Improving a minibinder against Nocardia YbaB

The target is the DNA-binding protein YbaB from Nocardia.

Target sequence: MSNEHAKRELAELLTAFDDQVKTIADIHQRRAQLTATGTACRKRVMVTVNADGTVIETRFNSDISDLDYPEIARGITEAAQKAAAEMTRKTSELMQPLQAQRARLPKLSDLIEGLPDLTERVPVAPPVSTAPPDSPERHSGTADSEMQFVDVDEIDFDGGKKGITDSGW

Starting binder: SPAERRFERAFEEAIENLERGEELLRLLRETPESDGERVEAILRAAASTAARYNANQDKVMRYFAGLN

The two are predicted to dock like this:
Amino acid sequence: MSNEHAKRELAELLTAFDDQVKTIADIHQRRAQLTATGTACRKRVMVTVNADGTVIETRFNSDISDLDYPEIARGITEAAQKAAAEMTRKTSELMQPLQAQRARLPKLSDLIEGLPDLTERVPVAPPVSTAPPDSPERHSGTADSEMQFVDVDEIDFDGGKKGITDSGW
Amino acid sequence: SPAERRFERAFEEAIENLERGEELLRLLRETPESDGERVEAILRAAASTAARYNANQDKVMRYFAGLN
């Protein structure tokens, strides 16, 4: 195995690592300024949220005196749900550069026999219910409520000890 | 806030992975080609670091896409 090939592969990995540092910083900065607005009642009720999902503004654009209190309450809920959906879309678009980045573990594994495949996808949680608290939907129980999350922060990679210890542990 | 702390940890992990990779490349460049055991140890450490890079990417995606 040529050391020059290994040096090139490791240098390419460094480009990916540097790109992740820059991309995470950029996403954080841009996310902090995101807002999304939803409307209801023929655009007479508006709700605006930030990236954390906090409602930061509720507005009535025109005369709503023809709406009764239950209609206004449902309108605000609908507008908020639409704002949350729009924020999900905006956040997904913001993440696209990060989604395109992946270190080339398989290429390194070609250089070393017995290297484990460490690529792993964490299961996505089921969508959070938007049904009202007293809705029958919330009482019907689902099999997906038992799904467990893998905490990626706690994944330990013990790649075997060969008498040389990683200095970054 | 808790969300900011999680972002800061992910950013710090990305920096640590870059620093580890830079050190490993420096060590590889200094290692004689005849020292195959040391070359293999360096490459195994690089693969471990790349795995952490991939896990960190998945963590960031979950954080920034998850609550809306």
């Amino acid at each position: 195995m040529s050391n020059e090939h290994a040096k090139r592969e490791l240098a390419e990995l460094l480009t990916a690592f540097d790109d992740q540092v820059k991309t995470i910083a950029d996403i954080h900065q841009r996310r902090a300024q995101l807002t999304a607005t939803g409307t209801a009642c023929r655009k007479r009720v508006m709700v605006t949220v930030n990236a954390d999902g906090t409602v930061i503004e509720t507005r009535f654009n025109s005369d709503i005196s023809d709406l009764d209190y239950p209609e206004i309450a449902r309108g605000i809920t609908e507008a908020a749900q639409k704002a949350a959906a729009e924020m999900t879309r905006k956040t997904s678009e913001l993440m696209q550069p990060l989604q395109a980045q992946r270190a080339r573990l398989p290429k390194l594994s070609d250089l070393i026999e017995g290297l484990p495949d460490l690529t792993e996808r964490v299961p996505v949680a089921p969508p959070v219910s938007t049904a009202p608290p007293d809705s029958p939907e919330r009482h019907s129980g689902t099999a997906d409520s038992e799904m467990q999350f893998v905490d990626v922060d706690e994944i330990d990679f013990d790649g075997g000890k060969k008498g040389i210890t990683d200095s970054g542990w | 806030s808790p969300a900011e702390r999680r972002f800061e940890r992910a950013f710090e992990e990305a920096i640590e992975n870059l620093e580890r990779g830079e050190e490993l490349l420096r060590l590889l460049r200094e290692t004689p080609e005849s020292d195959g055991e040391r070359v293999e140890a360096i490459l195994r450490a690089a693969a471990s670091t790349a795995a952490r890079y991939n896990a960190n990417q998945d963590k960031v995606m979950r954080y920034f896409a998850g609550l809306n």

Every structure and binding effect described here is predicted by computation, and none is measured in a laboratory.

Problem: Is the E40Q version of the binder predicted to bind better than the starting design?

Solution: No, they are on par. In the binder's second helix, E40 rests against the target's I112. The uncharged glutamine instead hydrogen-bonds to the backbone of the target's L111 and E113, while binder A47 loses the target's L115. Gains and losses may cancel, and the starting design remains the running best.

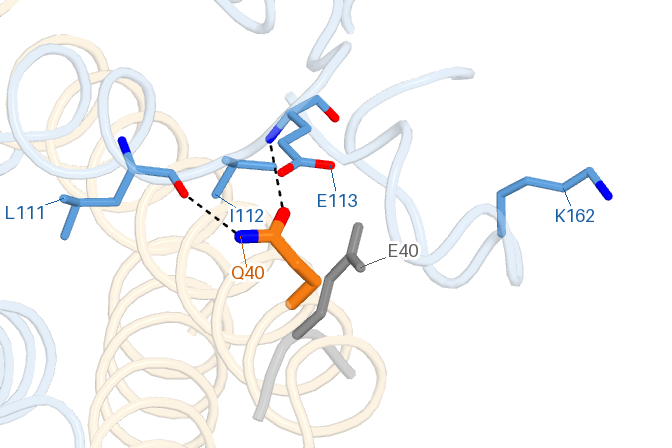
E40Q near the target's L111, I112 and E113, with the old side chain gray, the new one orange and target residues blue. The close-ups each come from a single predicted structure, whose polar contacts are dashed; only those that persist from model to model count as bonds in the text.

Problem: Is predicted binding preserved, improved or reduced by L18M with Q57Y?

Solution: Preserved. In the first helix, methionine keeps leucine's contacts with the target's F17, D18 and V21. In the second, tyrosine gives up a hydrogen bond to the backbone of the target's L98 but lies against its Q20, I24, L98 and R102. The wider contact brings no net gain, so neither swap is kept.

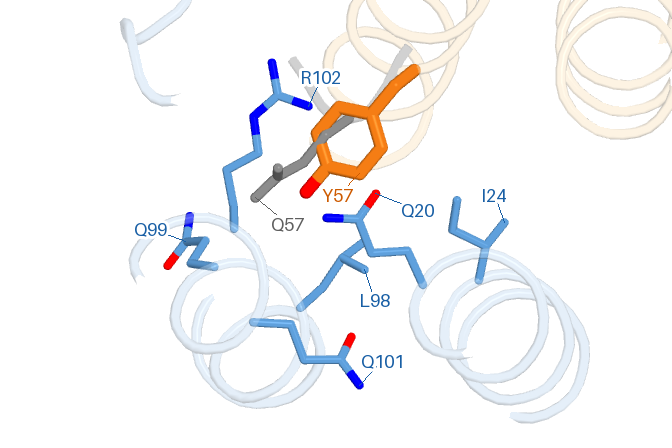
Q57Y among the target's Q20, I24, L98 and R102.

Problem: Could S48G with A51K cost the binder some of its modelled grip?

Solution: No, the grip stays as before. Both sit in the second helix. Position 48 has no lasting target contact either way, and lysine settles against the target's L118, which alanine only grazes. That seems to add little, and the running best stands.

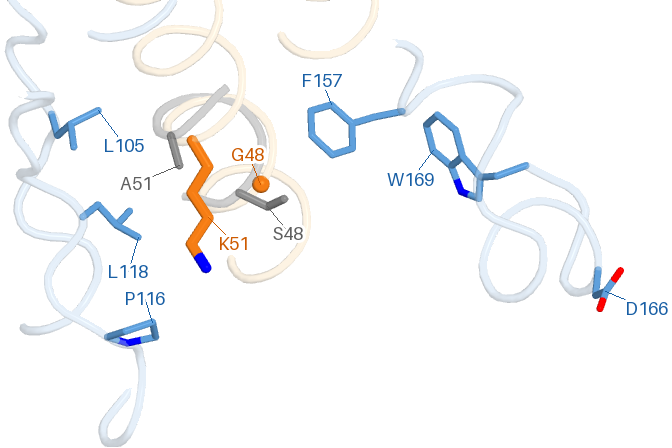
A51K and S48G, with the target's L105, P116 and L118.

Problem: Does L43M with Y53L weaken or strengthen the predicted grip?

Solution: It weakens it greatly, and both second-helix swaps are dropped. Methionine keeps the target's A6 and I112 and adds L111. Y53, however, spans the target's A16, F17, Q20 and A103, whereas leucine reaches only F17. Binder A14 and I15 also lose the target's V21. Losing the broad ring is the likelier cause, though the swaps are not tested separately.

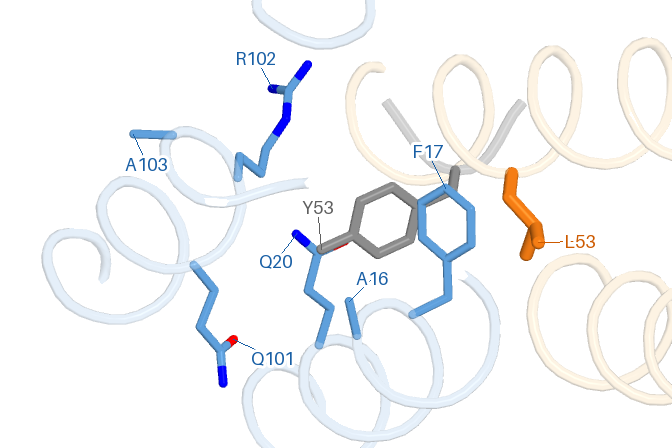
Y53L beside the target's A16, F17, Q20 and A103.

Problem: Is the L25A version expected to outperform the running best?

Solution: No, they are level. L25, in the first helix, covers the target's K7, L10, A11 and L14, and alanine retains just L10. Binder L28 now also meets that residue, perhaps compensating. Leucine stays.

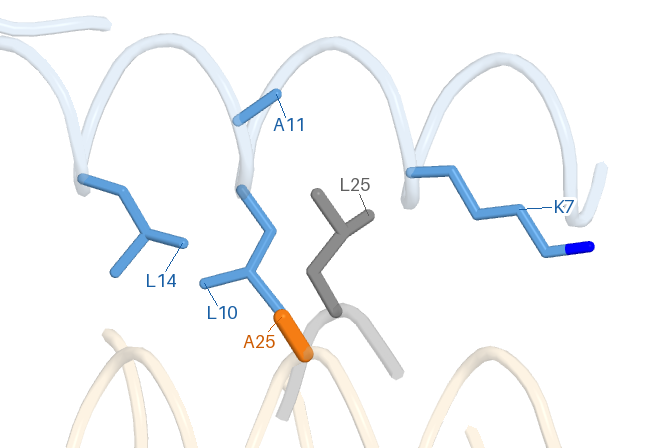
L25A facing the target's K7, L10, A11 and L14.

Problem: Does L43K preserve, improve or reduce computed binding?

Solution: It preserves it, and is not adopted. Lysine leaves the target's A6 and I112 for L111. Tolerating a charge suggests that position 43 is undemanding, which strengthens the suspicion that Y53L causes the earlier drop.

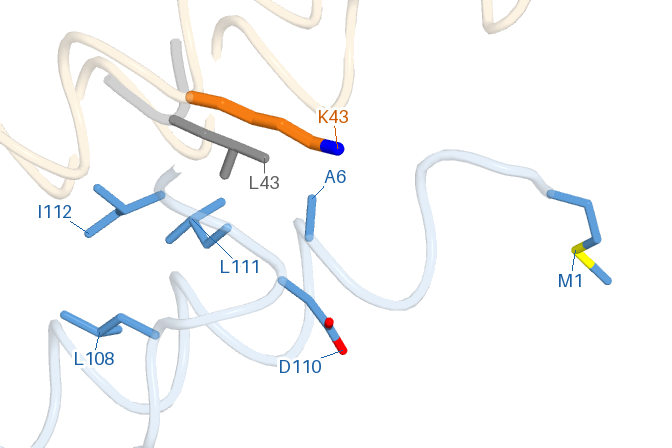
L43K near the target's A6, L111 and I112.

Problem: Might F64W with L67M loosen the predicted grip?

Solution: No, it holds steady. Late in the second helix, F64 touches the target's I27, R31 and M95. The larger tryptophan adds L94 and T91, hydrogen-bonding to the latter's backbone, while methionine in the binder's tail reaches the target's R31. The contacts do not explain why nothing is gained, and neither swap is retained.

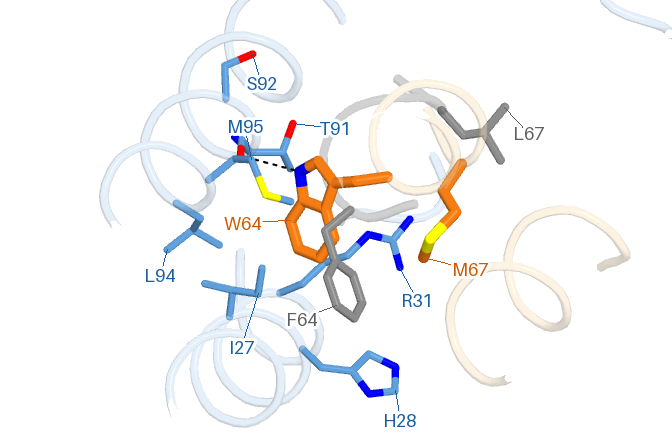
F64W and L67M with the target's I27, R31, T91, L94 and M95.

Problem: Is F64A predicted to weaken or strengthen the grip?

Solution: Neither. Alanine still touches the target's M95 and loses I27, while backbone hydrogen bonds form between binder positions 63 and 64 and the target's R31. With large and small residues faring alike, size seems unimportant here. F64 stays.

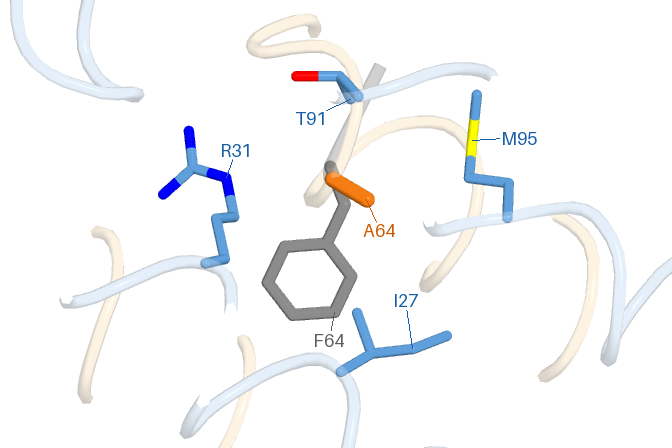
F64A beside the target's I27, R31 and M95.

Problem: Is the Y53F version a better predicted binder than the running best?

Solution: Yes, and it becomes the running best. Removing the hydroxyl leaves a wholly nonpolar ring, which holds the target's F17 and gains V21 while releasing A16, Q20 and A103. The binder shifts, bringing its L18, A46 and A50 against the target's L14, L10 and F17, respectively. The benefit may come from this new seating along the target's hydrophobic helix face.

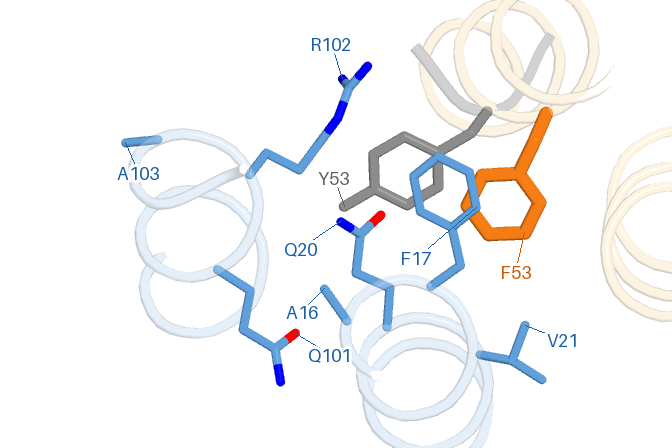
Y53F with the target's A16, F17, Q20, V21 and A103.

Problem: Is modelled binding preserved, improved or reduced after L18Y with L28Y?

Solution: Reduced, so both first-helix leucines stay. Y18 keeps the target's L14, F17 and D18. Y28 extends from the target's K7 to A6 and hydrogen-bonds to N3. However, binder L25 and R29 lose that K7, and binder E33 nears the target's like-charged E4. The bulkier rings may disturb their neighbours, but neither can be blamed alone.

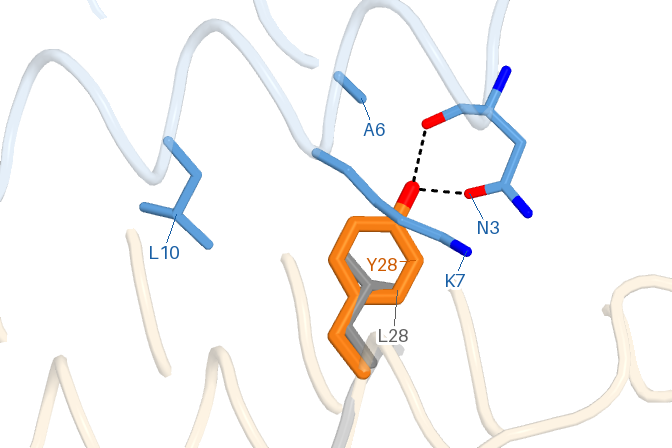
L28Y near the target's N3, A6 and K7.

Problem: Could R44H with L67I cost any predicted grip?

Solution: No, it is unchanged. In this pose, neither R44 in the second helix nor L67 in the tail has a stable target contact. Histidine merely brushes the target's I112 and isoleucine finds no partner, so there is little to change. Both swaps are set aside.

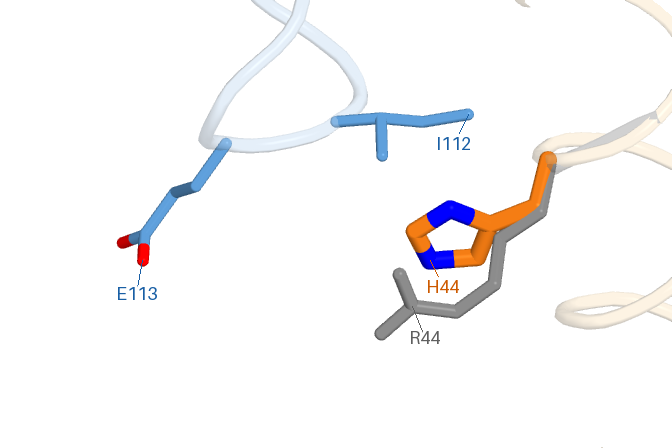
R44H beside the target's I112 and E113.

Problem: Does V39S weaken or strengthen the computed grip?

Solution: Neither, and valine stays. V39, in the second helix, hardly reaches the target's N3, whereas serine hydrogen-bonds to it. A bond at the edge of the interface probably gains little over bonding to water.

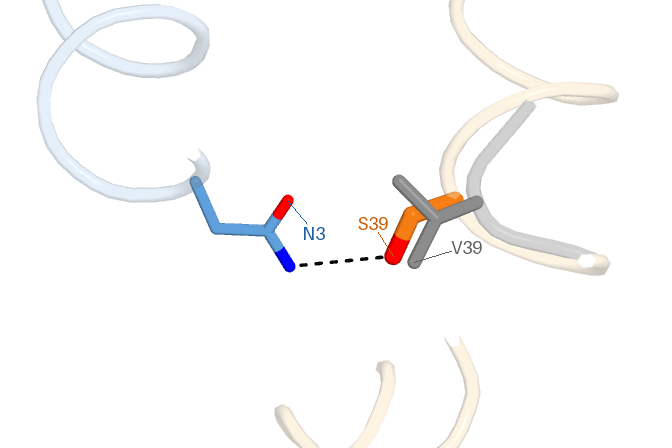
V39S next to the target's N3.

Problem: Is the version with A47I and Q57V predicted to beat the running best?

Solution: Yes, and both swaps carry forward. A47, in the second helix, only skims the target's I112, while isoleucine reaches L108, I112 and L115. Valine trades Q57's hydrogen bond to the target's Q20 for contact with I24, L98 and R102. Both put nonpolar side chains against largely hydrophobic patches, a plausible source of the gain, but their shares cannot be separated.

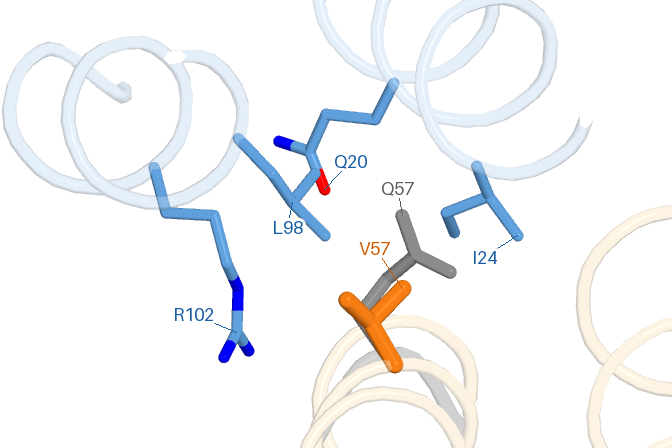
Q57V among the target's Q20, I24, L98 and R102.

Problem: Do I47M and F53Y together preserve, improve or reduce expected binding?

Solution: They preserve it, and are not kept. Methionine holds the target's L108 and L115, exchanging I112 for S109 and L118. Tyrosine loses the target's V21 but hydrogen-bonds to Q20 and the backbone of F17. The hydroxyl's earlier disadvantage may therefore depend on the surrounding design.

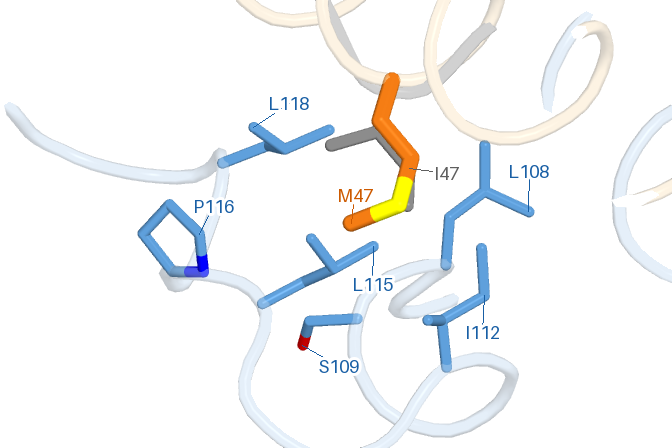
I47M among the target's L108, S109, I112, L115 and L118.

Problem: Might E33D with A50I reduce the modelled grip?

Solution: No, it stays the same. In the loop between the binder's helices, aspartate keeps the target's N3 and adds a salt bridge to K7, but remains near the negative E4. In the second helix, isoleucine extends alanine's contact with the target's F17 to L13 and L108. These seemingly favorable contacts leave the tie unexplained, and the running best stands.

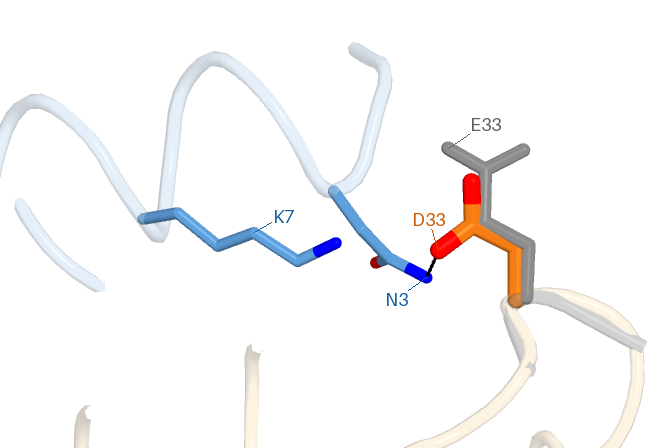
E33D with the target's N3 and K7, the old binder laid onto the new pose.

Problem: Does L18F weaken or strengthen the predicted hold on the target?

Solution: Neither. Phenylalanine meets the same target residues as leucine, L14, F17 and D18. Leucine apparently covers this patch well enough, and it stays.

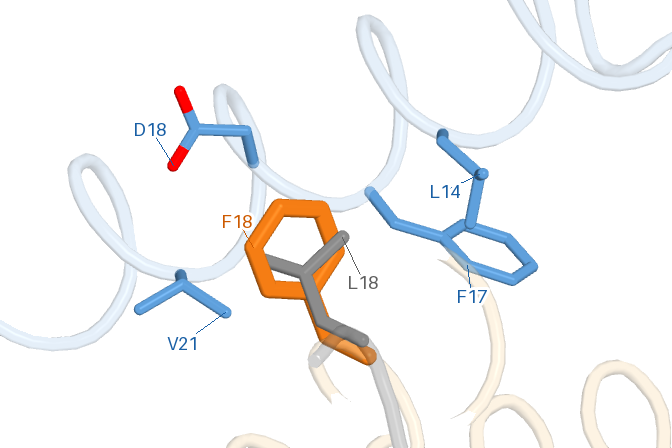
L18F facing the target's L14, F17, D18 and V21.

Problem: Is the F11Y version computed to bind better than the running best?

Solution: No, they are comparable. F11, in the first helix, lies on the target's V21, I24 and A25. Tyrosine loses A25 but hydrogen-bonds to the backbone of V21, apparently an even trade. F11 is retained.

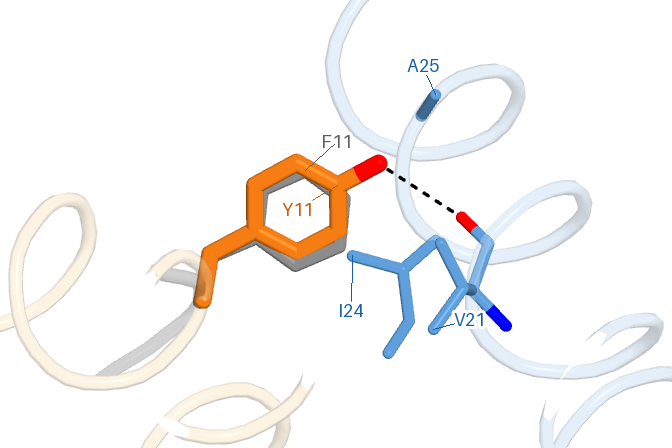
F11Y against the target's V21, I24 and A25.

Problem: Is predicted binding preserved, improved or reduced by Y63Q?

Solution: Preserved, and the swap is not taken up. Y63, late in the second helix, leans on and hydrogen-bonds to the target's R31, which glutamine scarcely contacts. Binder E4 gains a hydrogen bond to the target's H28. Either that compensates or the R31 contact matters little.

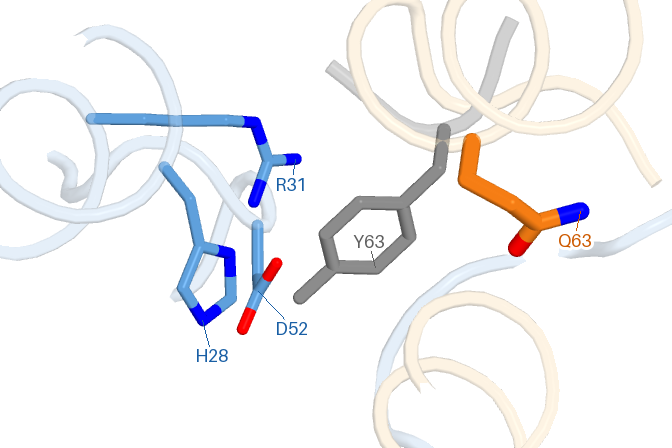
Y63Q near the target's H28 and R31.

Problem: Could I15L with F53Y cost some of the expected grip?

Solution: No, it is maintained. In the first helix, leucine touches the target's V21 just as isoleucine does. Tyrosine again exchanges that V21 for hydrogen bonds to the target's F17 and Q20, suggesting that either ring now serves. Neither swap is kept.

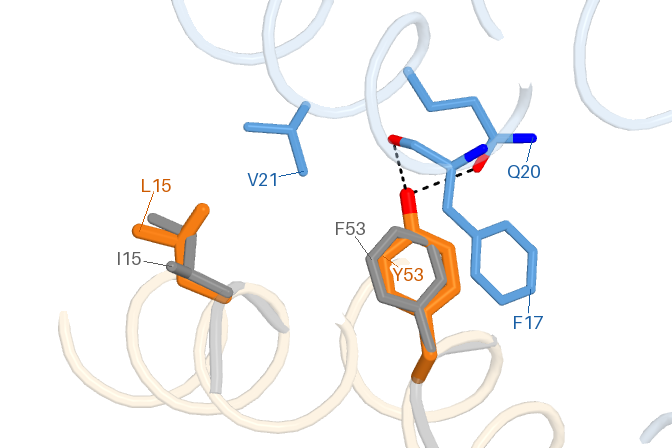
F53Y and I15L with the target's F17, Q20 and V21.

The overall best design carries A47I, Y53F and Q57V. It is predicted to bind far better than the start, with a confidently modelled interface.

Final binder: SPAERRFERAFEEAIENLERGEELLRLLRETPESDGERVEAILRAAISTAARFNANVDKVMRYFAGLN

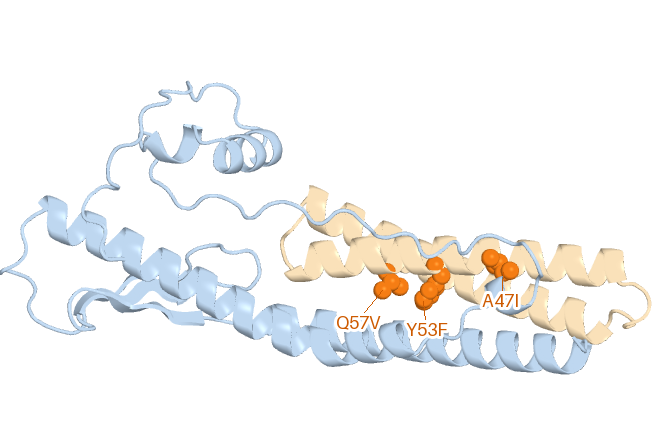
The final complex, target pale blue and binder pale orange, with side chains that differ from the start as orange spheres.

What does this target want? The predictions favor nonpolar coverage of its helix face from L10 to I24, supplied by binder F11, I15, L18, L25 and especially position 53. That position appears to need an aromatic ring against the target's F17. Phenylalanine is favored at first, and tyrosine keeps pace in later paired swaps.

The predictions also favor, as a pair, isoleucine at binder position 47 against the target's L108, I112 and L115, and valine at 57 against its I24, L98 and R102. Methionine appears acceptable at 47. Binder positions 25, 43, 63 and 64 tolerate quite different side chains despite touching the target, and extra peripheral hydrogen bonds bring no predicted gain. The combinations to avoid are leucine at 53 with methionine at 43, and tyrosines at both 18 and 28.